User: Which surface of the target does the binder cover?

Reply: It covers a helix, the loop after it and part of a later helix on an AlpA family transcriptional regulator from an unclassified Variovorax. All structures and binding effects here are computed, not measured.

User: These are the starting sequences.

Target: MKNAVNATSEPLKQYPAGALLRVKDICGDRKHGKPGLLPIVSRTWLKWVEEGRVPKGILLGARTRVWPVEQVLAVRKGLAEGLSN

Antibody Fv: VH: DVQLQESGPSLVKPSQTLSLTCSVTGDSVTSDNWSWIRKFPGNRLEYMGYVSFLGRPVYNPSLKSRISITRDTSKNQYYLDLNSVTTEDTATYYCANPQDDYWGQGTLVTVSA VL: DIVLTQSPATLSVTPGNSVSLSCRASQSVFFALHWYQQKSHESPRLLIKFISTLQSGIPSRFSGSGSGTDFTLSINSVETEDFGMYFCQQSFHSPHTFGGGTKLEIK

In silico complex, binder last:
């Protein structure tokens, strides 16, 4: 698929390939000045997970859920493409 | 490994309530979303609804006033109740977590007078 | 409700040839589109989730592509074990919906 939105794309934060992100990495943390990859709050991301709109990620240990950065960027790209019409 | 198994009647009369149980082993019923999906004669699949890991049910509006999906954390089971059935509810019923590829074996329920 | 239209309804193929199965959504499902296989007398099996992520244990001859409203499941060099029903499913809009299916059969 051609990269129709490439010209204005700027990630708020770069991660190495394979990085495992927590919700605060995905959505940011305004209190601590941490930008997110998506302009949504953690509650919205978790609601989307519950609804099956986005991948549910990987459970590490007892209560820590993480997502590979590639999955998050694929979600961002898909949302941008769906909204551009 | 996670396993799902449906149990319940294979024959239900019209106007009665169809009640099915899904027994979950290898994972907690509170750890994920758990669905009911049915396959009609002729290979049509319908997503009936699910109960979320928070215990919130979400139902297909076509089944709206007739469907209930609940869970019992102490038994690690979740349930389907479908009220006022007709012959059009004859189908194979699956309990499932489709996103993780967990499916019960399916149970054929026939609605017949 | 989101309608997923699968075509063709039946696809006859000689083993060894490659095929593509189509799924078209009545409105965007973004990337929440999944593919399942169901053989006679078996439960469904997940092949691909979120357009293109191959489920663990599924042969690499299966692949998925598409975006928005148009999606494709491709099977490179079909094997005899691949015959059966194939369904797409969307999980972006409530209620979640399945396509009507494509029957893959031996030519």
């Amino acid at each position: 698929m051609k990269n129709a939105v490439n010209a204005t794309s700027e990630p708020l934060k770069q991660y190495p390939a394979g990085a495992l992100l927590r919700v605060k990495d995905i959505c940011g943390d305004r209190k601590h000045g941490k930008p997110g990859l998506l302009p949504i709050v953690s509650r919205t991301w978790l609601k989307w997970v519950e609804e099956g709109r986005v991948p549910k990620g990987i459970l590490l240990g007892a209560r820590t859920r993480v997502w590979p950065v590639e999955q998050v960027l694929a979600v961002r790209k898909g949302l941008a493409e769906g909204l551009s019409n | 490994d996670v396993q799902l198994q449906e149990s319940g009647p294979s024959l239900v009369k019209p106007s009665q309530t169809l009640s099915l149980t899904c027994s979950v082993t290898g994972d907690s019923v509170t750890s994920d979303n758990w669905s009911w999906i049915r396959k009609f004669p002729g290979n049509r699949l319908e997503y009936m609804g699910y109960v979320s890991f928070l215990g919130r049910p979400v139902y297909n509006p076509s089944l709206k006033s007739r469907i209930s999906i609940t869970r019992d954390t102490s038994k690690n089971q979740y349930y389907l109740d479908l009220n006022s059935v007709t012959t059009e509810d004859t189908a194979t019923y699956y309990c499932a977590n489709p996103q993780d590829d967990y499916w019960g074996q399916g149970t054929l329920v026939t609605v017949s007078a | 409700d989101i309608v997923l239209t699968q075509s063709p309804a039946t696809l006859s193929v000689t083993p060894g040839n490659s095929v593509s199965l189509s799924c078209r959504a009545s409105q965007s499902v973004f990337f929440a589109l999944h593919w399942y296989q169901q053989k006679s007398h078996e439960s469904p099996r997940l092949l691909i989730k979120f357009i293109s992520t191959l489920q663990s244990g599924i042969p690499s001859r299966f692949s998925g592509s598409g975006s928005g409203t148009d999606f494709t499941l491709s099977i490179n060099s079909v094997e005899t074990e691949d015959f059966g029903m194939y369904f797409c499913q969307q999980s972006f809009h409530s209620p979640h919906t399945f396509g009507g299916g494509t029957k893959l059969e031996i030519k």

Numbering is sequential along each chain. Residues marked heavy or light are the antibody's, and the rest are the target's. What does light p.Phe92Trp do?

Reply: It outperforms the start in silico and becomes the incumbent. Light Phe92, in CDR-L3, packs against Arg53 and hydrogen-bonds to it through its own backbone. Tryptophan keeps both contacts and adds Trp48 and Leu79, so its larger ring probably buries more hydrophobic surface.

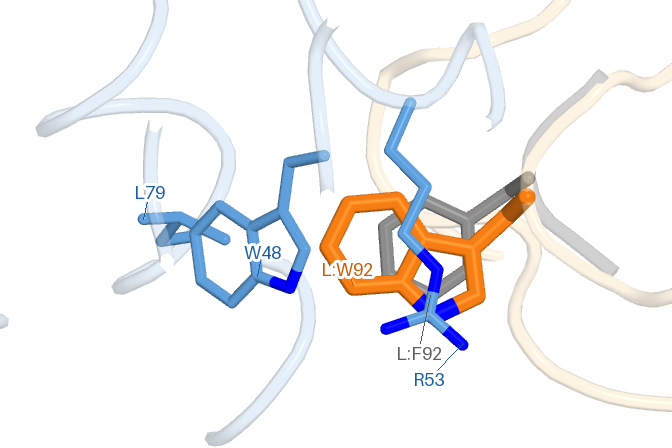
Light p.Phe92Trp beside Trp48, Arg53 and Leu79, with the old side chain gray, the new orange and target residues blue. Dashes in these pictures mark polar contacts in a single prediction; the text follows the consensus of the predictions, so the two can differ.

User: What about heavy p.Gln99Ile with light p.Phe31Tyr and p.Ala32Lys?

Reply: This variant underperforms badly in silico. Heavy Gln99 bonds to the Lys56 backbone, light Phe31 lies against the later helix, and light Ala32 touches Arg53. Lysine might repel that arginine, but no reliable pose emerges to show it.

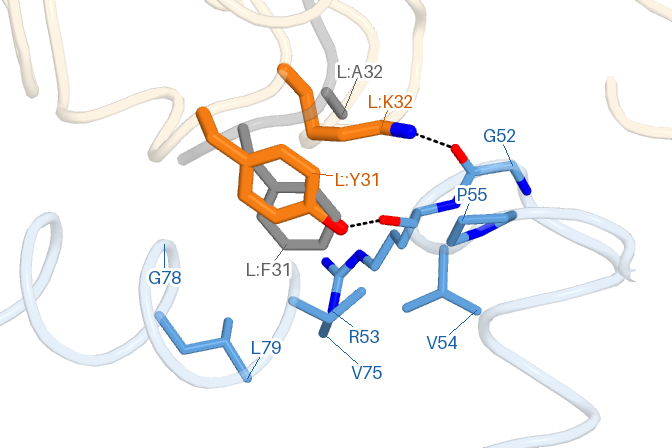
Light p.Phe31Tyr and p.Ala32Lys near Arg53, Val75 and Leu79.

User: And light p.Trp92Asp?

Reply: It underperforms the incumbent in silico. Aspartate forms a salt bridge with Arg53, which apparently cannot replace the ring's packing against Trp48, Arg53 and Leu79.

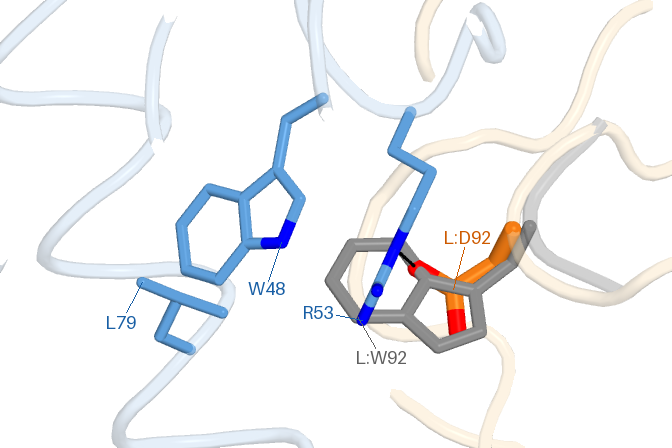
Light p.Trp92Asp beside Trp48, Arg53 and Leu79.

User: How does light p.Ser91Ala fare?

Reply: It roughly ties in silico, so the incumbent stays. Serine's hydrogen bond to the Gly52 backbone disappears and alanine only grazes the loop, suggesting that this bond contributes little.

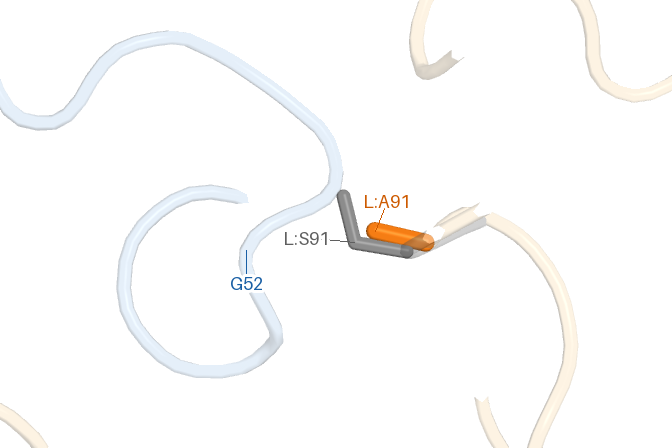
Light p.Ser91Ala beside Gly52.

User: What about heavy p.Arg56Thr with light p.Ser91Pro?

Reply: In silico, the pair underperforms. In CDR-H2, a salt bridge to Glu50 becomes a hydrogen bond, while proline rests against Gly52 without serine's bond. Either the lost charge or proline's rigidity could be responsible.

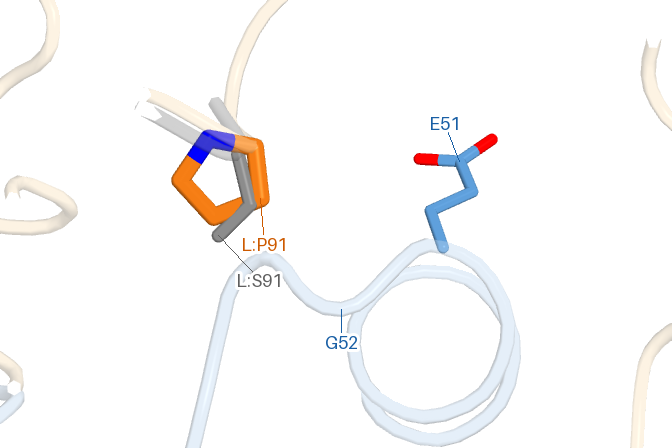
Light p.Ser91Pro near Glu51 and Gly52.

User: And light p.Phe31Tyr with p.Ser91Ala?

Reply: Together they outperform the incumbent in silico, and both carry forward. The CDR-L1 ring keeps Val75 but shifts from Val54, Gly78 and Leu79 to Pro55 and Ala74. Alanine again gives up the Gly52 bond. Since that mutation alone is neutral, tyrosine is the likelier source of the gain.

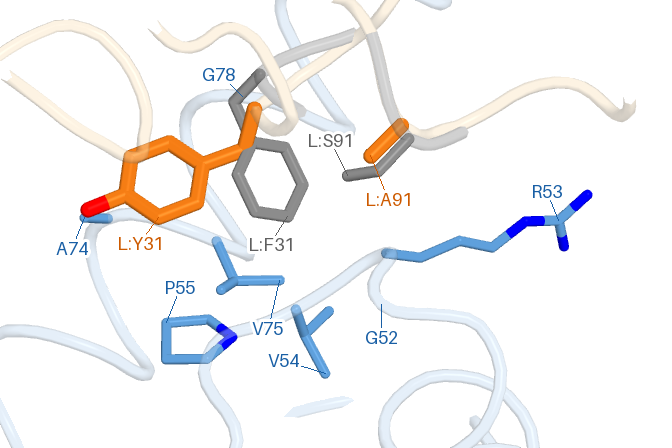
Light p.Phe31Tyr and p.Ser91Ala near Gly52, Pro55, Ala74 and Val75.

User: What happens with heavy p.Tyr50Arg and p.Leu54Gln plus light p.Phe30Trp?

Reply: The variant underperforms by a wide margin in silico. Arginine packs against Glu51, which tyrosine only brushes, but glutamine loses leucine's packing on Glu50. Tryptophan keeps Gly82 and Leu83 while losing Leu79. Poorer packing on both helices may explain it.

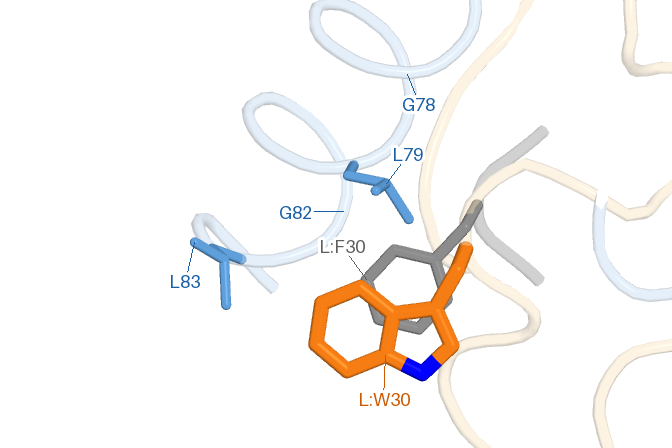
Light p.Phe30Trp near Leu79, Gly82 and Leu83.

User: And light p.Trp92Met?

Reply: Methionine underperforms severely in silico. It keeps the Arg53 contacts but misses Trp48 and Leu79, so a flexible hydrophobic chain seems a poor substitute for the broad ring.

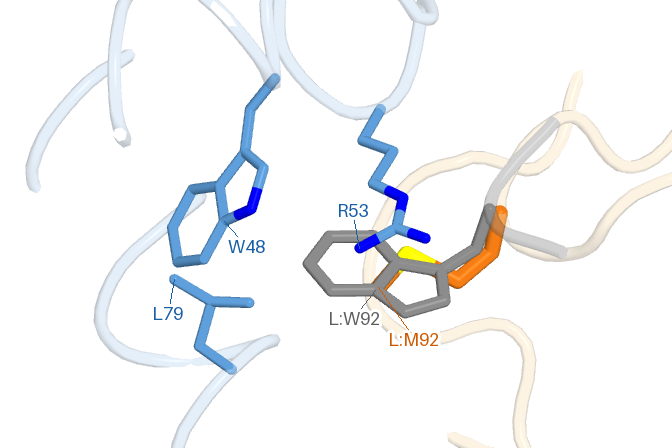
Light p.Trp92Met beside Trp48, Arg53 and Leu79.

User: What about heavy p.Asn97Trp with light p.Phe30Trp and p.Tyr31Phe?

Reply: These underperform in silico. Heavy position 97 hardly reaches the target with either residue, and light Trp30 keeps phenylalanine's partners. Light Phe31 leaves Pro55 and Ala74 for its earlier site, possibly undoing the previous gain.

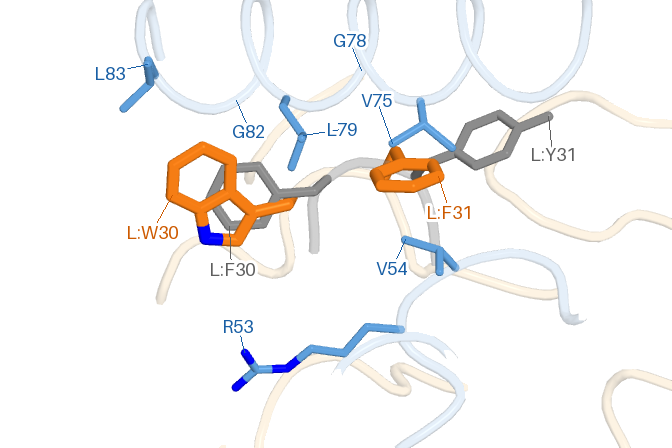
Light p.Tyr31Phe and p.Phe30Trp near Val75, Leu79 and Leu83.

User: And heavy p.Ser52Thr with light p.Tyr31Lys and p.Phe50Arg?

Reply: In silico, this set greatly underperforms. Threonine preserves serine's Glu50 contacts. Lysine leaves tyrosine's site for Gly78 and a salt bridge with Glu81. Arginine, in CDR-L2, bonds to the Arg53 backbone and keeps Pro55 but loses Val54. The new polar contacts probably cannot repay the loss of two aromatic rings.

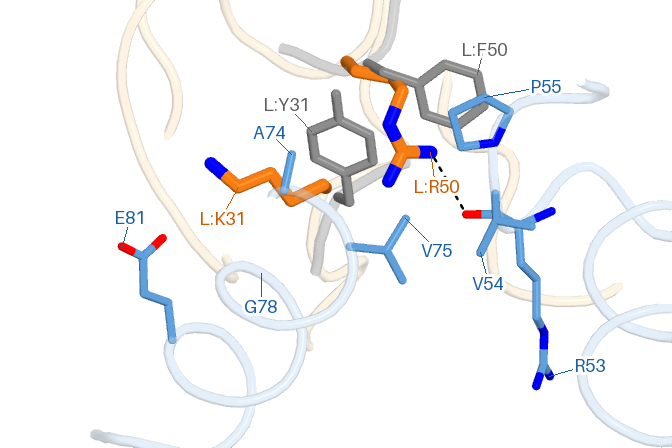
Light p.Phe50Arg and p.Tyr31Lys near Arg53, Pro55 and Glu81.

User: What does light p.Trp92Phe do?

Reply: The reversion falls far behind, underperforming in silico. Phenylalanine holds Arg53 but loses Trp48 and Leu79, which supports the idea that tryptophan's reach matters.

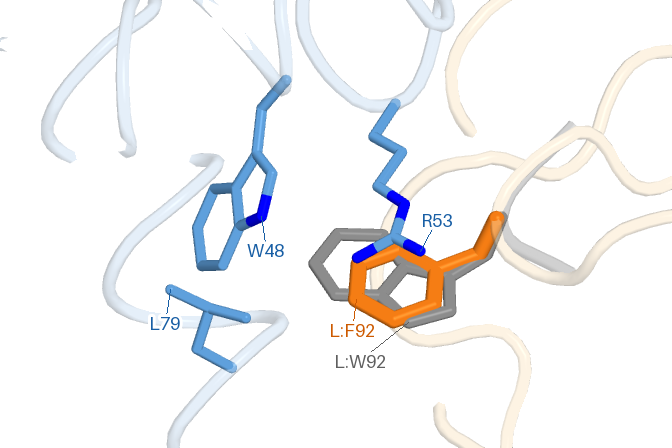
Light p.Trp92Phe beside Trp48, Arg53 and Leu79.

User: And light p.Tyr31Phe with p.Phe50Val?

Reply: The pair underperforms sharply in silico. Light Phe31 trades Pro55 and Ala74 for several other contacts, including Trp48. Valine touches Pro55 and Ala74 but gives up Arg53 and Val54, perhaps leaving the loop poorly covered.

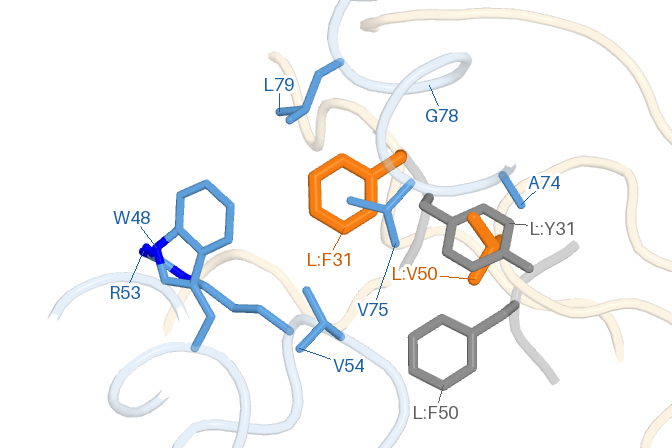
Light p.Tyr31Phe and p.Phe50Val near Trp48, Arg53, Val54 and Ala74.

User: What about light p.Tyr31Val, p.Ala32Glu and p.Phe50Trp?

Reply: They underperform drastically in silico. The original residues together cover Arg53 through Pro55, plus Ala74 and Val75. The variant has no dependable pose, so contacts cannot identify the cause.

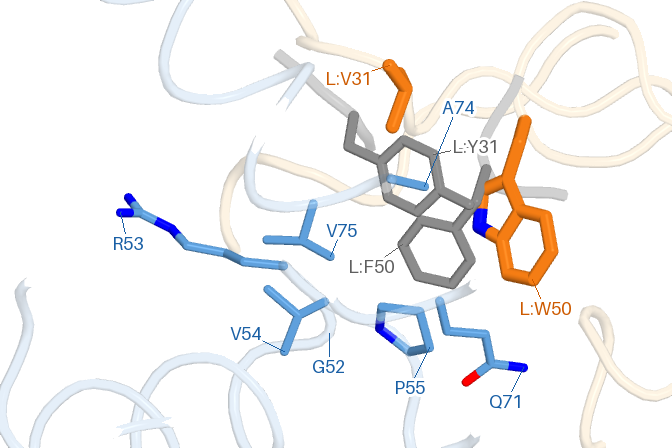
Light p.Phe50Trp and p.Tyr31Val near Arg53, Pro55 and Val75.

User: And heavy p.Asp100Glu with light p.Tyr31Phe and p.Trp92Phe?

Reply: A large drop follows, with the variant underperforming in silico. Glutamate keeps the CDR-H3 salt bridge to Lys56. Light Phe31 leaves Pro55 and Ala74, and light Phe92 reaches Trp48 here but loses Leu79. That last mutation is very costly alone, so it may suffice as an explanation.

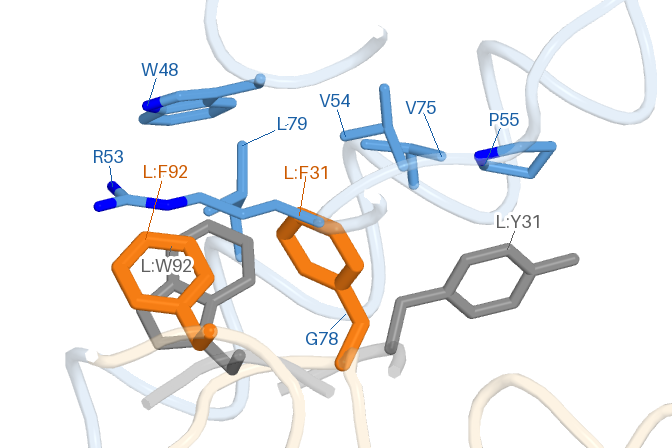
Light p.Tyr31Phe and p.Trp92Phe near Trp48, Pro55 and Leu79.

User: How about heavy p.Phe53Ile with light p.Ala32Ile and p.Trp92Arg?

Reply: This combination underperforms markedly in silico, with no trustworthy pose. It replaces a ring against Glu50 and both the alanine and tryptophan against Arg53. Losing tryptophan is a plausible cause, though it is not isolated.

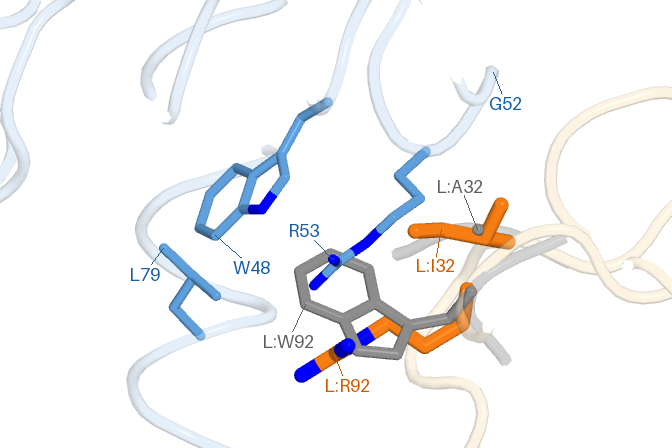
Light p.Trp92Arg and p.Ala32Ile near Trp48, Arg53 and Leu79.

User: And heavy p.Ser52Thr with light p.Phe30Ile and p.His96Lys?

Reply: The trio outperforms the incumbent in silico and replaces it. Threonine keeps the Glu50 contacts, and lysine keeps histidine's bond to the Glu51 backbone while bringing positive charge near an acidic patch. Isoleucine holds Leu79 and exchanges Gly82 and Leu83 for Gly78. Heavy Tyr50 also gains packing and a backbone bond at Glu51. No single mutation can be credited.

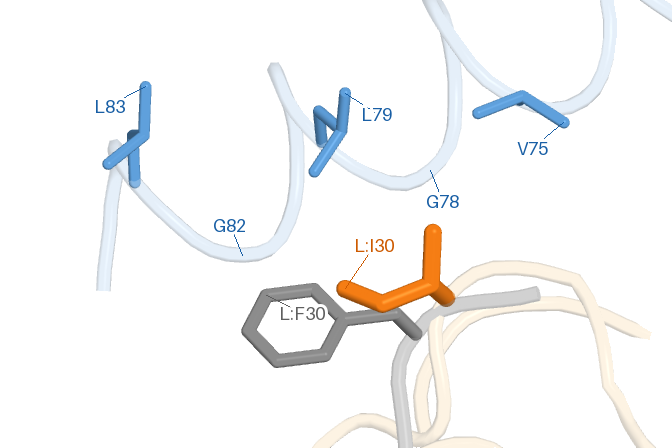
Light p.Phe30Ile near Gly78, Leu79, Gly82 and Leu83.

User: What about heavy p.Asn33Asp and p.Tyr50Asp with light p.Ile30Leu?

Reply: In silico, they underperform substantially. Heavy Asp33 loses asparagine's bond to the Glu50 backbone, and heavy Asp50 loses tyrosine's hold on Glu51. Leucine keeps isoleucine's partners. Both aspartates lack the old hydrogen-bond donors and are probably repelled by the glutamates.

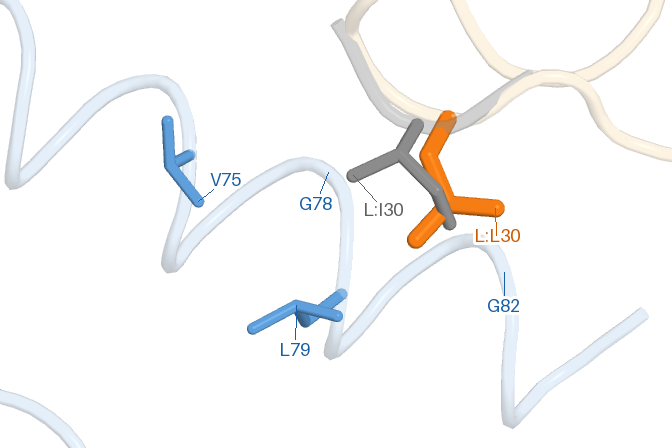
Light p.Ile30Leu near Gly78 and Leu79.

User: And light p.Ile30His, p.Ala32Trp and p.Phe50Tyr?

Reply: This variant underperforms strongly in silico. Histidine leaves Gly78 and Leu79 for Gly82. Tryptophan adds Val75, Leu79 and a bond to the Arg53 backbone, but light Tyr50 scarcely meets the loop, and light Tyr31 loses Pro55 and Val75. The bulky tryptophan may displace its neighbors.

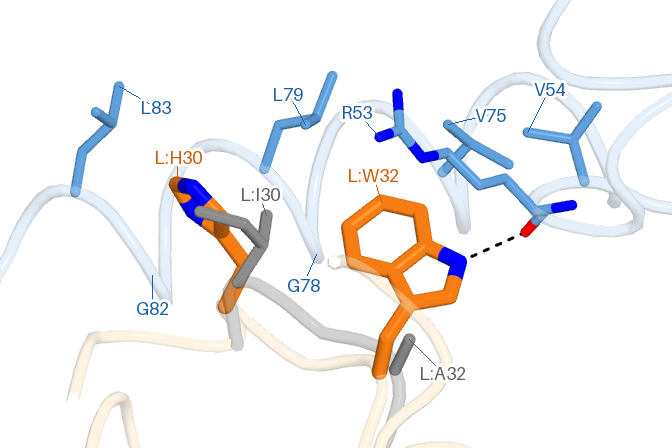
Light p.Ile30His and p.Ala32Trp near Arg53, Val75 and Leu79, with the old binder laid onto the new pose.

User: Which design is best overall?

Reply: It carries heavy p.Ser52Thr and light p.Phe30Ile, p.Phe31Tyr, p.Ser91Ala, p.Phe92Trp and p.His96Lys. It far outperforms the start in silico, and its interface is confidently predicted.

Final sequences: VH: DVQLQESGPSLVKPSQTLSLTCSVTGDSVTSDNWSWIRKFPGNRLEYMGYVTFLGRPVYNPSLKSRISITRDTSKNQYYLDLNSVTTEDTATYYCANPQDDYWGQGTLVTVSA VL: DIVLTQSPATLSVTPGNSVSLSCRASQSVIYALHWYQQKSHESPRLLIKFISTLQSGIPSRFSGSGSGTDFTLSINSVETEDFGMYFCQQAWHSPKTFGGGTKLEIK

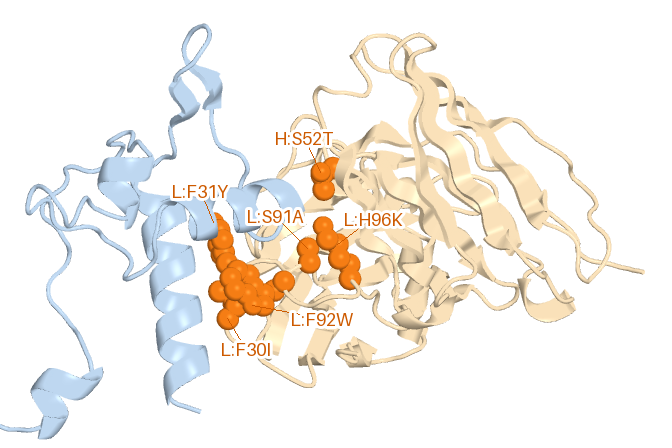
The final complex, with the target pale blue, the binder pale orange and side chains that differ from the start as orange spheres.

User: What does this target want from a binder?

Reply: The predictions most clearly favor tryptophan at light 92, spanning Trp48, Arg53 and Leu79. Evidence from combined mutations favors tyrosine at light 31 against Pro55, Ala74 and Val75, phenylalanine at light 50 over the loop, and small alanine at light 32. Isoleucine fits light 30, and light 91 needs no hydroxyl.

Around Glu50 and Glu51, they favor hydrogen-bond donors and positive charge, supplied by heavy Asn33, Tyr50, Thr52 and Arg56 and light Lys96. Heavy Asp32 and Asp100 pair with Lys56.

They disfavor smaller residues at light 92, acids facing the glutamates, and trading aromatic packing for charge, even when a new salt bridge forms.